Student: What surface does this nanobody cover on its target, a bacterial DUF1805 domain-containing protein?

The target sequence is: MACDAYEIPTPNASLLAIRAGSGMLACGYLKIETAEKLGDALAIVTGVGDFEQMLEKPVAAASSAAAALGVRVGMSGREALICMK

The starting nanobody is: QLQLVETGGGLVKPGGSLRLSCVVSGFPVEDWTMAWVRQAPGKELEWVSSIIQLIGRIYYEDSVKGRFTISTDNAKNTLYLQMSSLKPEDTAVYYCARSLSSRDIRAIEHWGQGTQVTVSS

Predicted complex (target, then binder):
């Protein structure tokens, strides 16, 4: 299943997200608390300026639905996407 | 152990076509950044194309755009490079690679042994 990657330029950075089949890996612009309320699988990586950095950086936070798919804080964004495919 | 094995090189006339294959074992090609890199005689290594399936992106070096197509067959764990409209300057050893980065050859973690492509009259 192919992932879809989305970038929205902001004045000083980019809002970055990669939607996988069962969830989403996103940059720090998104809030875990919102994903928890919605029941969405969301993993957050920080300090990223492009999609390749998102694959490298460690997950800083994960919603309960993402954790149920195997996502853990500290794993790479690549590993989180593989869990959520 | 990780293995990347290229095949499909050969001698072809200008304007011709070749398809390179890279059979991969030890990791799934769908999960990693995969690249083709080439080295022409007497020249430095040159990145050719990359595919990053996890983010849905494919990149090409400018001189091959429109002529080369990178693709995968995930069921066979195989990376391809379809080369068309070949020119003498495409003559090189072509390497399949797994990389940490889409374009930076210094970020390549694993290399194949290479397959020779020769384009001449």
């Amino acid at each position: 299943m192919a992932c879809d990657a989305y970038e929205i330029p902001t004045p000083n950075a980019s809002l970055l997200a990669i939607r996988a089949g069962s969830g989403m890996l996103a940059c720090g612009y998104l809030k875990i608390e919102t994903a928890e309320k919605l029941g969405d699988a969301l993993a957050i990586v920080t300090g990223v300026g492009d999609f390749e950095q998102m694959l490298e950086k460690p997950v800083a936070a994960a919603s309960s639905a993402a954790a149920a798919l195997g996502v853990r804080v500290g794993m790479s964004g690549r590993e989180a996407l593989i869990c959520m495919k | 152990q990780l293995q990347l094995v290229e095949t499909g090189g050969g001698l072809v006339k200008p304007g011709g076509s070749l398809r390179l294959s890279c059979v991969v074992s030890g990791f799934p090609v769908e999960d990693w950044t995969m690249a083709w890199v080439r080295q022409a005689p007497g020249k430095e290594l040159e990145w050719v194309s990359s595919i990053i399936q996890l983010i849905g992106r494919i990149y090409y070096e400018d001189s091959v755009k429109g002529r080369f197509t990178i693709s995968t067959d995930n069921a066979k764990n195989t990376l391809y490079l379809q080369m068309s409209s070949l020119k003498p300057e495409d003559t090189a050893v072509y390497y399949c690679a797994r990389s940490l980065s889409s374009r930076d050859i210094r970020a390549i973690e694993h290399w194949g042994q290479g397959t020779q492509v020769t384009v001449s009259s």

Tutor: It covers a mostly helical patch, with some strand and loop alongside. There the target presents nonpolar Ile18, Phe51, Leu55 and Ile82, acidic Glu52 and Glu56, and basic Arg78 and Lys85. Numbering runs sequentially along each chain and follows no antibody scheme. All structures and binding effects here are model predictions, so experiments might show something different.

Student: What happens when the binder takes D31Y in CDR1 together with L100V in CDR3?

Tutor: The pair is predicted to boost binding, and this variant becomes the incumbent, the design that further mutations build on. Like Asp31, Tyr31 makes a backbone hydrogen bond to target Arg78 and rests against Ile82, but the salt bridge to Lys85 becomes a hydrogen bond. Val100 packs against target Glu56, which Leu100 only grazes. Elsewhere, binder Leu54 gains a backbone-to-backbone hydrogen bond with target Cys3, while binder Ile55 loses contact with target Leu55. Because the mutations arrive together, neither can take the credit alone.

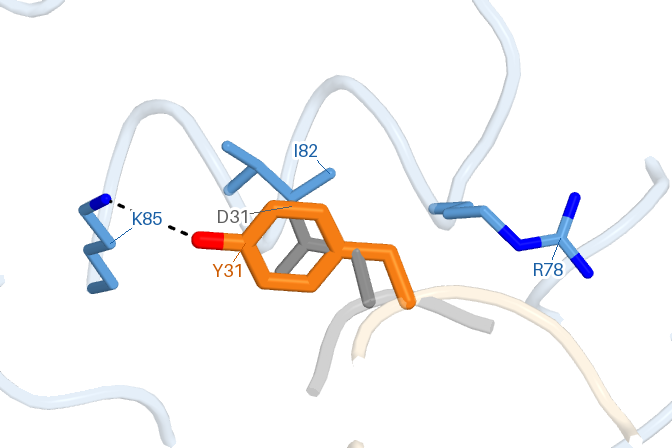
D31Y is shown with target Arg78, Ile82 and Lys85, with the old side chain gray, the new one orange and target residues blue. Here and below, any dashes link polar atoms that lie close in one sampled model; the text counts only contacts that most of the models share.

Student: How does I55K, in CDR2, fare?

Tutor: It is predicted to be very harmful. Binder Ile55 lies against target Ile18 and Phe51, whereas the lysine variant cannot be placed on the target with confidence. The likely reason is the cost of burying a charge among nonpolar side chains.

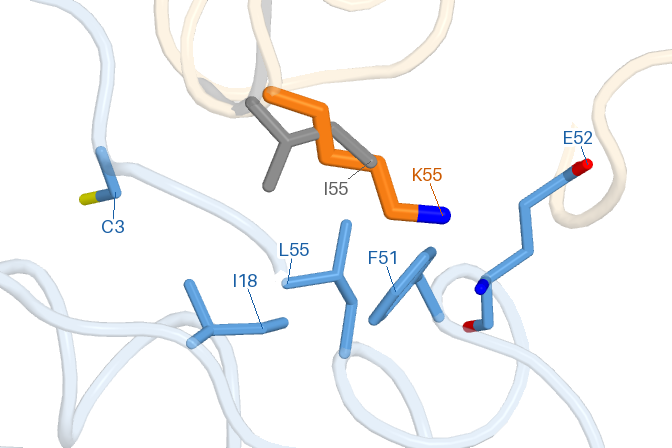
I55K is laid onto the earlier design's pose, with target Cys3, Ile18, Phe51, Glu52 and Leu55.

Student: And I55F at the same position?

Tutor: That variant is less likely to bind, by the model. Phenylalanine keeps the contacts with target Ile18 and Phe51 and adds Leu55, but neighboring binder Leu54 loses its packing against target Leu81. The larger ring may be accommodated at its neighbor's expense, so Ile55 stays.

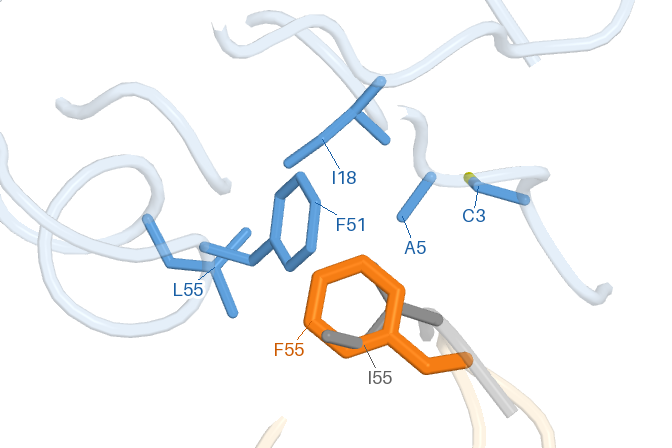
I55F is shown with target Cys3, Ala5, Ile18, Phe51 and Leu55.

Student: What about I52Y, also in CDR2?

Tutor: It is computed to be strongly unfavorable. Binder Ile52 rests against target Glu52, and with tyrosine there is no reliable bound arrangement. The ring may be too bulky for the space, though there are no dependable new contacts to confirm that.

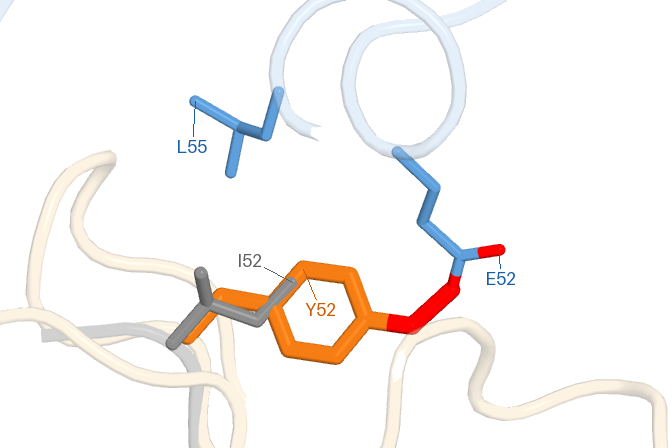
I52Y appears beside target Glu52 and Leu55.

Student: What does V100I do in CDR3?

Tutor: It is predicted to be harmless, with no clear gain, so the incumbent keeps Val100. Both side chains lean on target Glu56, and the extra carbon apparently adds little.

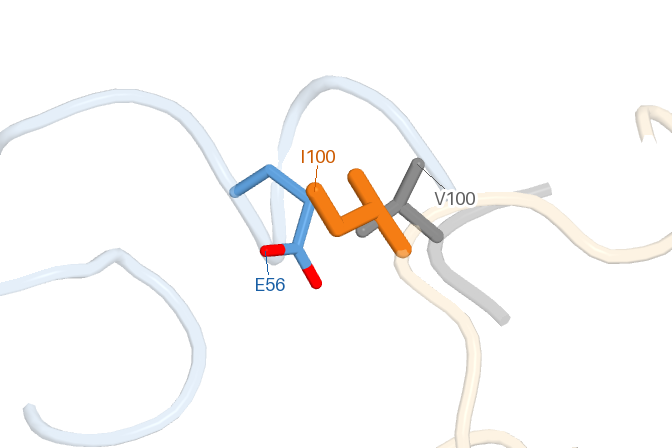
V100I is shown with target Glu56.

Student: How about W32D in CDR1?

Tutor: This mutation is predicted to diminish binding. Binder Trp32 packs against target Arg78, which aspartate scarcely reaches, and a new hydrogen bond from binder Thr33 to that arginine does not compensate. An opposite charge can look attractive on paper, but a broad aromatic face probably suits this arginine better than a short acid that forms no salt bridge.

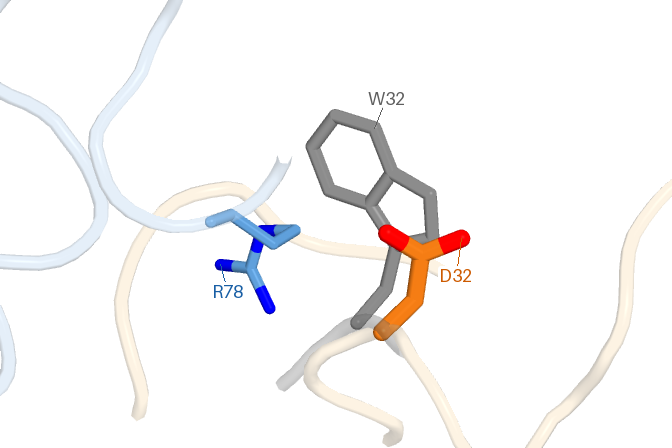
W32D appears with target Arg78.

Student: What is the effect of Y31L, next door?

Tutor: The model finds it harmful. Leucine retains the backbone hydrogen bond to target Arg78 and the contact with Ile82, but gives up the hydrogen bond to Lys85. That suggests value in a side chain that can both pack and offer a polar group.

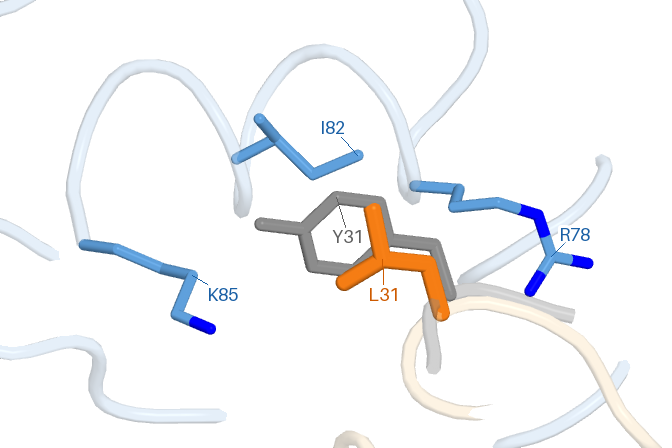
Y31L is shown with target Arg78, Ile82 and Lys85.

Student: And R57M, back in CDR2?

Tutor: It is computed to be unfavorable. Methionine lies against target Phe51 just as arginine does, and binder Ile55 even regains contact with target Leu55, so the contacts do not explain the result. Arginine's charge may matter, perhaps through attraction to the aromatic ring.

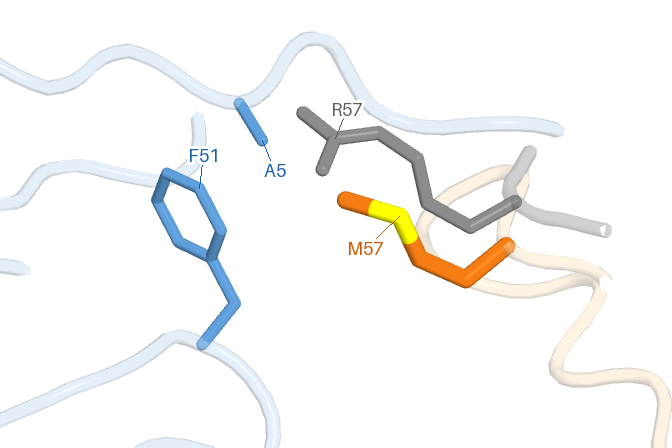
R57M appears beside target Ala5 and Phe51.

Student: What comes of L54V in that loop?

Tutor: By the model, this variant is far less likely to bind. In the incumbent, Leu54 touches target Leu81 and pairs its backbone with that of Cys3. Valine instead packs against target Cys3 and Leu55, the binder shifts, and binder Tyr31 loses its hydrogen bond to target Lys85. A shorter side chain that branches near the backbone seems unable to hold the same arrangement.

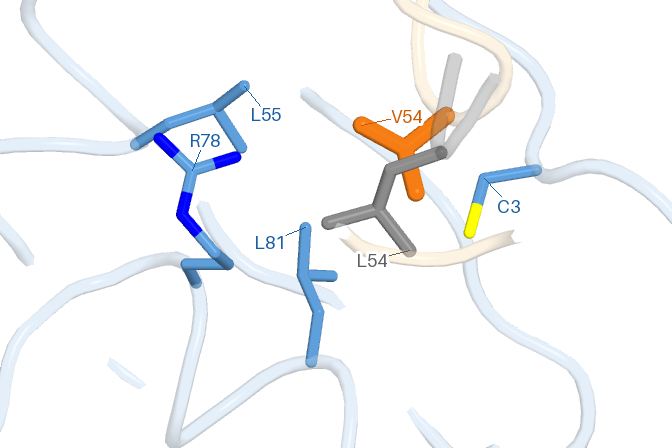
L54V is shown with target Cys3, Leu55, Arg78 and Leu81.

Student: How does G56D, also in CDR2, turn out?

Tutor: It is predicted to be harmful. Glycine and aspartate both merely brush target Ala2, but in the variant binder Leu54 no longer packs against target Leu81. Adding a side chain may disturb a loop shape that glycine allows.

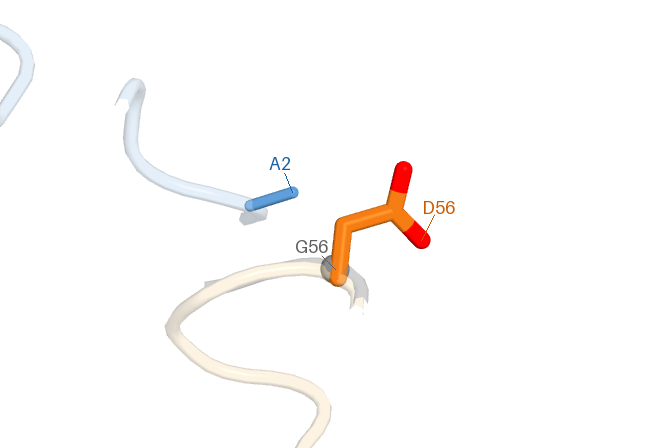
G56D appears with target Ala2.

Student: And the longer acid, G56E?

Tutor: That too is predicted to diminish binding. Glutamate still hardly meets target Ala2. Binder Thr33 gains a hydrogen bond to target Arg78 and binder Ile55 reaches target Leu55, but binder Leu54 and Val100 lose their packing against target Leu81 and Glu56, respectively. Since both replacements are acidic, a need for glycine cannot be separated from a dislike of negative charge.

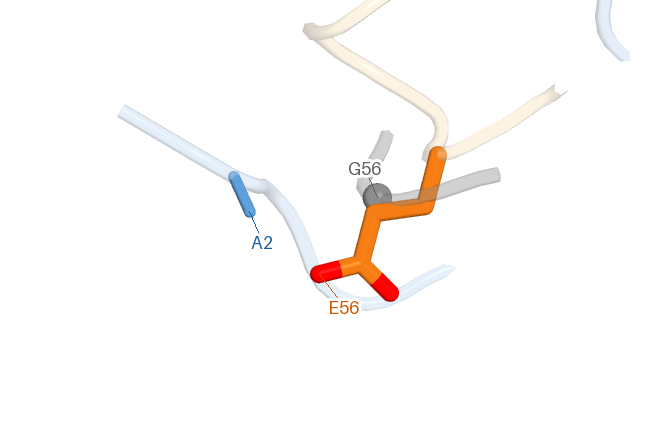
G56E is shown with target Ala2.

Student: What does glutamate do in CDR1, as W32E?

Tutor: The computed effect is unfavorable. Glutamate only skims target Arg78, where tryptophan packs. Although binder Ile55 picks up target Leu55, binder Leu54 loses both its bond to target Cys3 and its contact with Leu81, and binder Val100 comes off target Glu56. With both acids faring worse, the missing ring is a plausible common cause.

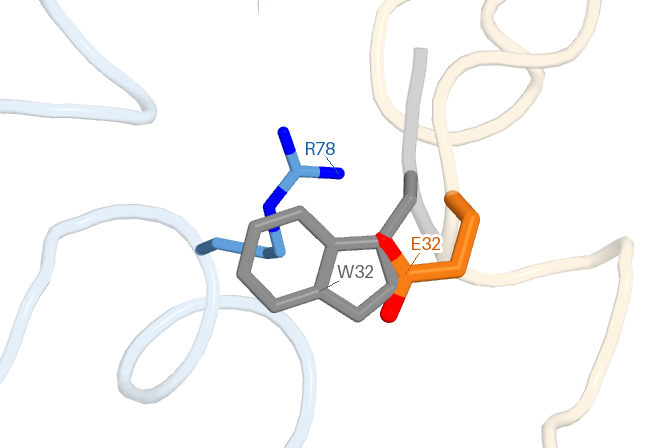
W32E appears beside target Arg78.

Student: What about L54M in CDR2?

Tutor: It is predicted to be helpful, and this variant becomes the incumbent. Methionine preserves the backbone bond with target Cys3 and the contact with Leu81, while also reaching Met1 and Arg78. Binder Tyr31 now touches target Met1 too. A long, flexible side chain plausibly fills this space better than leucine, which also fits the result for the shorter valine.

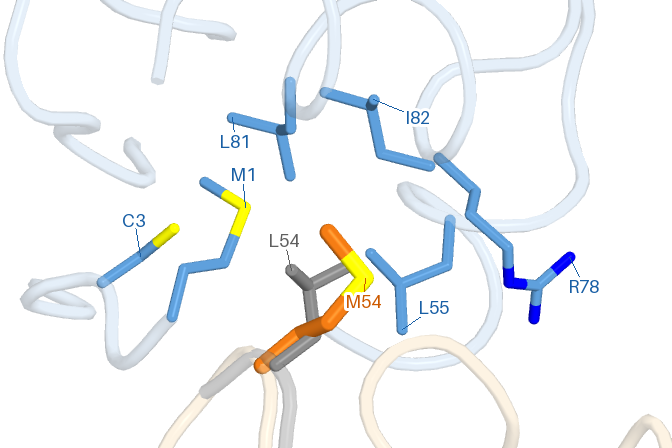
L54M is shown with target Met1, Cys3, Leu55, Arg78, Leu81 and Ile82.

Student: How does S101G in CDR3 compare with that incumbent?

Tutor: It is less likely to bind, by the model. Binder Ser101 only grazes target Glu52, and glycine makes no lasting contact. Binder Ser102 loses its backbone hydrogen bond to that glutamate, although it gains packing there and binder Tyr59 adds a hydrogen bond to the same residue. Glycine may loosen the loop that positions Ser102.

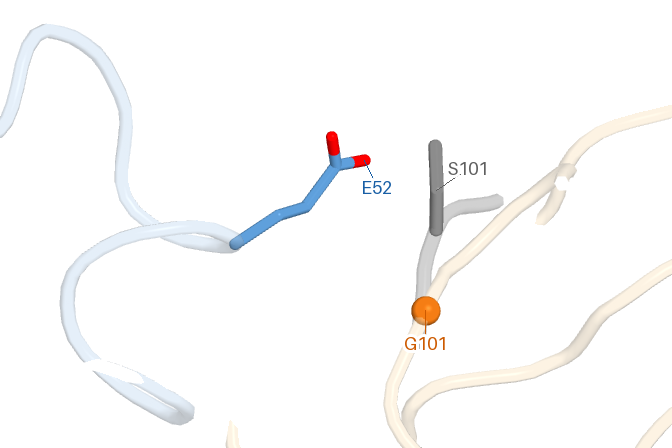
S101G appears with target Glu52.

Student: What happens with Y31F and W32D together in CDR1?

Tutor: They are predicted to diminish binding sharply. In the incumbent, Tyr31 contacts target Met1 and Ile82 and hydrogen-bonds to Arg78 and Lys85, while Trp32 lies against target Arg78. The variant has no trustworthy placement. Removing the tyrosine hydroxyl may compound the loss of the tryptophan ring, but Y31F has no variant of its own and W32D alone comes from an earlier incumbent, so their shares are uncertain.

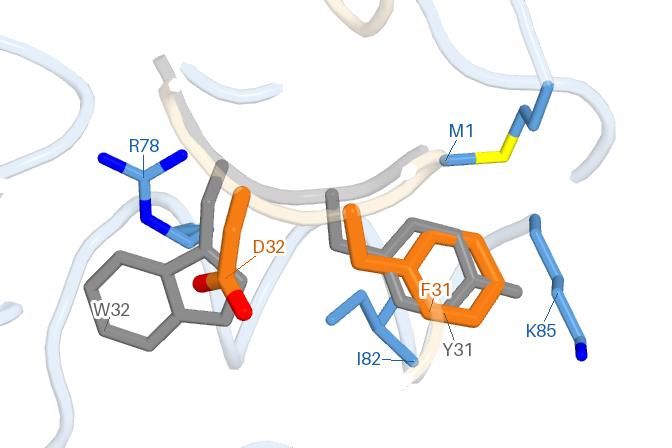
Y31F and W32D are shown with target Met1, Arg78, Ile82 and Lys85.

Student: And T33V, in the same loop?

Tutor: It is computed to be favorable and joins the incumbent. Binder Thr33 has no steady partner on the target, and valine just brushes target Glu52. Binder Tyr31 gains packing against target Arg78, while binder Glu30 loses a hydrogen bond to the backbone of target Met1. These mixed changes do not clearly explain the gain, though swapping a hydroxyl for a methyl may suit a sheltered position.

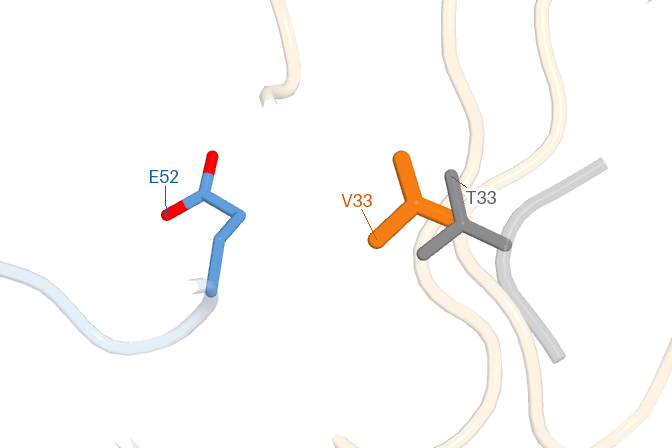
T33V appears beside target Glu52.

Student: What does V33I do from there?

Tutor: It is predicted to boost binding and is carried forward. Isoleucine packs against target Glu52, which valine hardly reaches. Binder Glu30 recovers its bond to the backbone of target Met1, binder Met54 gains packing against that same residue, and binder Ser101 hydrogen-bonds to target Glu52. The extra carbon may fill a gap and help the surrounding loops settle.

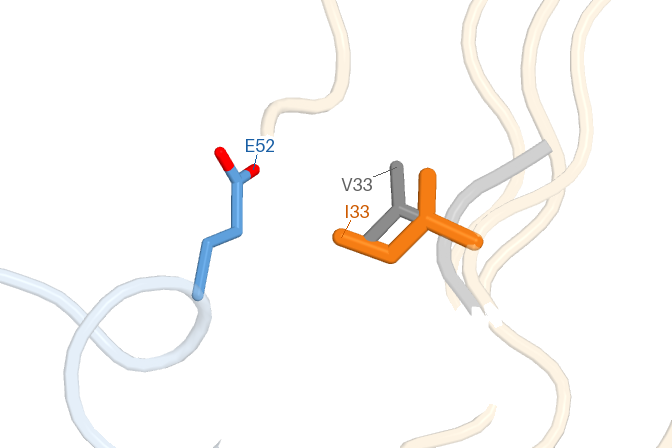
V33I is shown with target Glu52.

Student: Which design is best overall?

Tutor: It is the one carrying D31Y, T33I, L54M and L100V relative to the start. By the model, it is far more likely to bind than the starting nanobody, and its interface is predicted with confidence.

Its sequence is: QLQLVETGGGLVKPGGSLRLSCVVSGFPVEYWIMAWVRQAPGKELEWVSSIIQMIGRIYYEDSVKGRFTISTDNAKNTLYLQMSSLKPEDTAVYYCARSVSSRDIRAIEHWGQGTQVTVSS

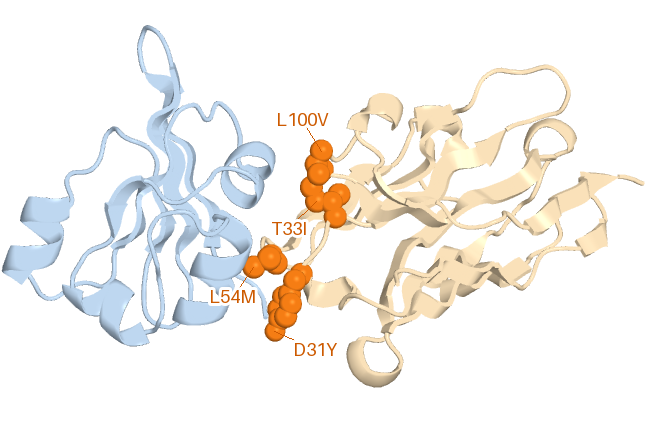
The whole final complex is shown with the target pale blue, the binder pale orange and the side chains that differ from the start as orange spheres.

Student: So what does this target want from a binder?

Tutor: In CDR1, the predictions favor two aromatics. Binder Tyr31 packs against target Met1, Arg78 and Ile82 while offering a hydrogen bond to Lys85, and binder Trp32 covers target Arg78.

In CDR2, they favor nonpolar side chains of a particular shape: a flexible methionine at 54 reaching target Met1, Arg78 and Leu81, with its backbone bonded to Cys3, and an isoleucine at 55 against target Ala5, Ile18 and Phe51. Binder Gly56 is best kept, as is Arg57 beside target Phe51.

Around target Glu52, they favor packing from binder Ile33 and Ile52, with hydrogen bonds from Ser101 and Ser102. Binder position 100 accepts either valine or isoleucine against target Glu56.

The predictions argue most strongly against lysine at binder position 55, tyrosine at 52, valine at 54 and the pairing of Y31F with W32D. They also disfavor acids at 32 or 56, leucine at 31, phenylalanine at 55, methionine at 57 and glycine at 101. Even beside this target's charged residues, they tend to favor well-fitted packing supported by hydrogen bonds.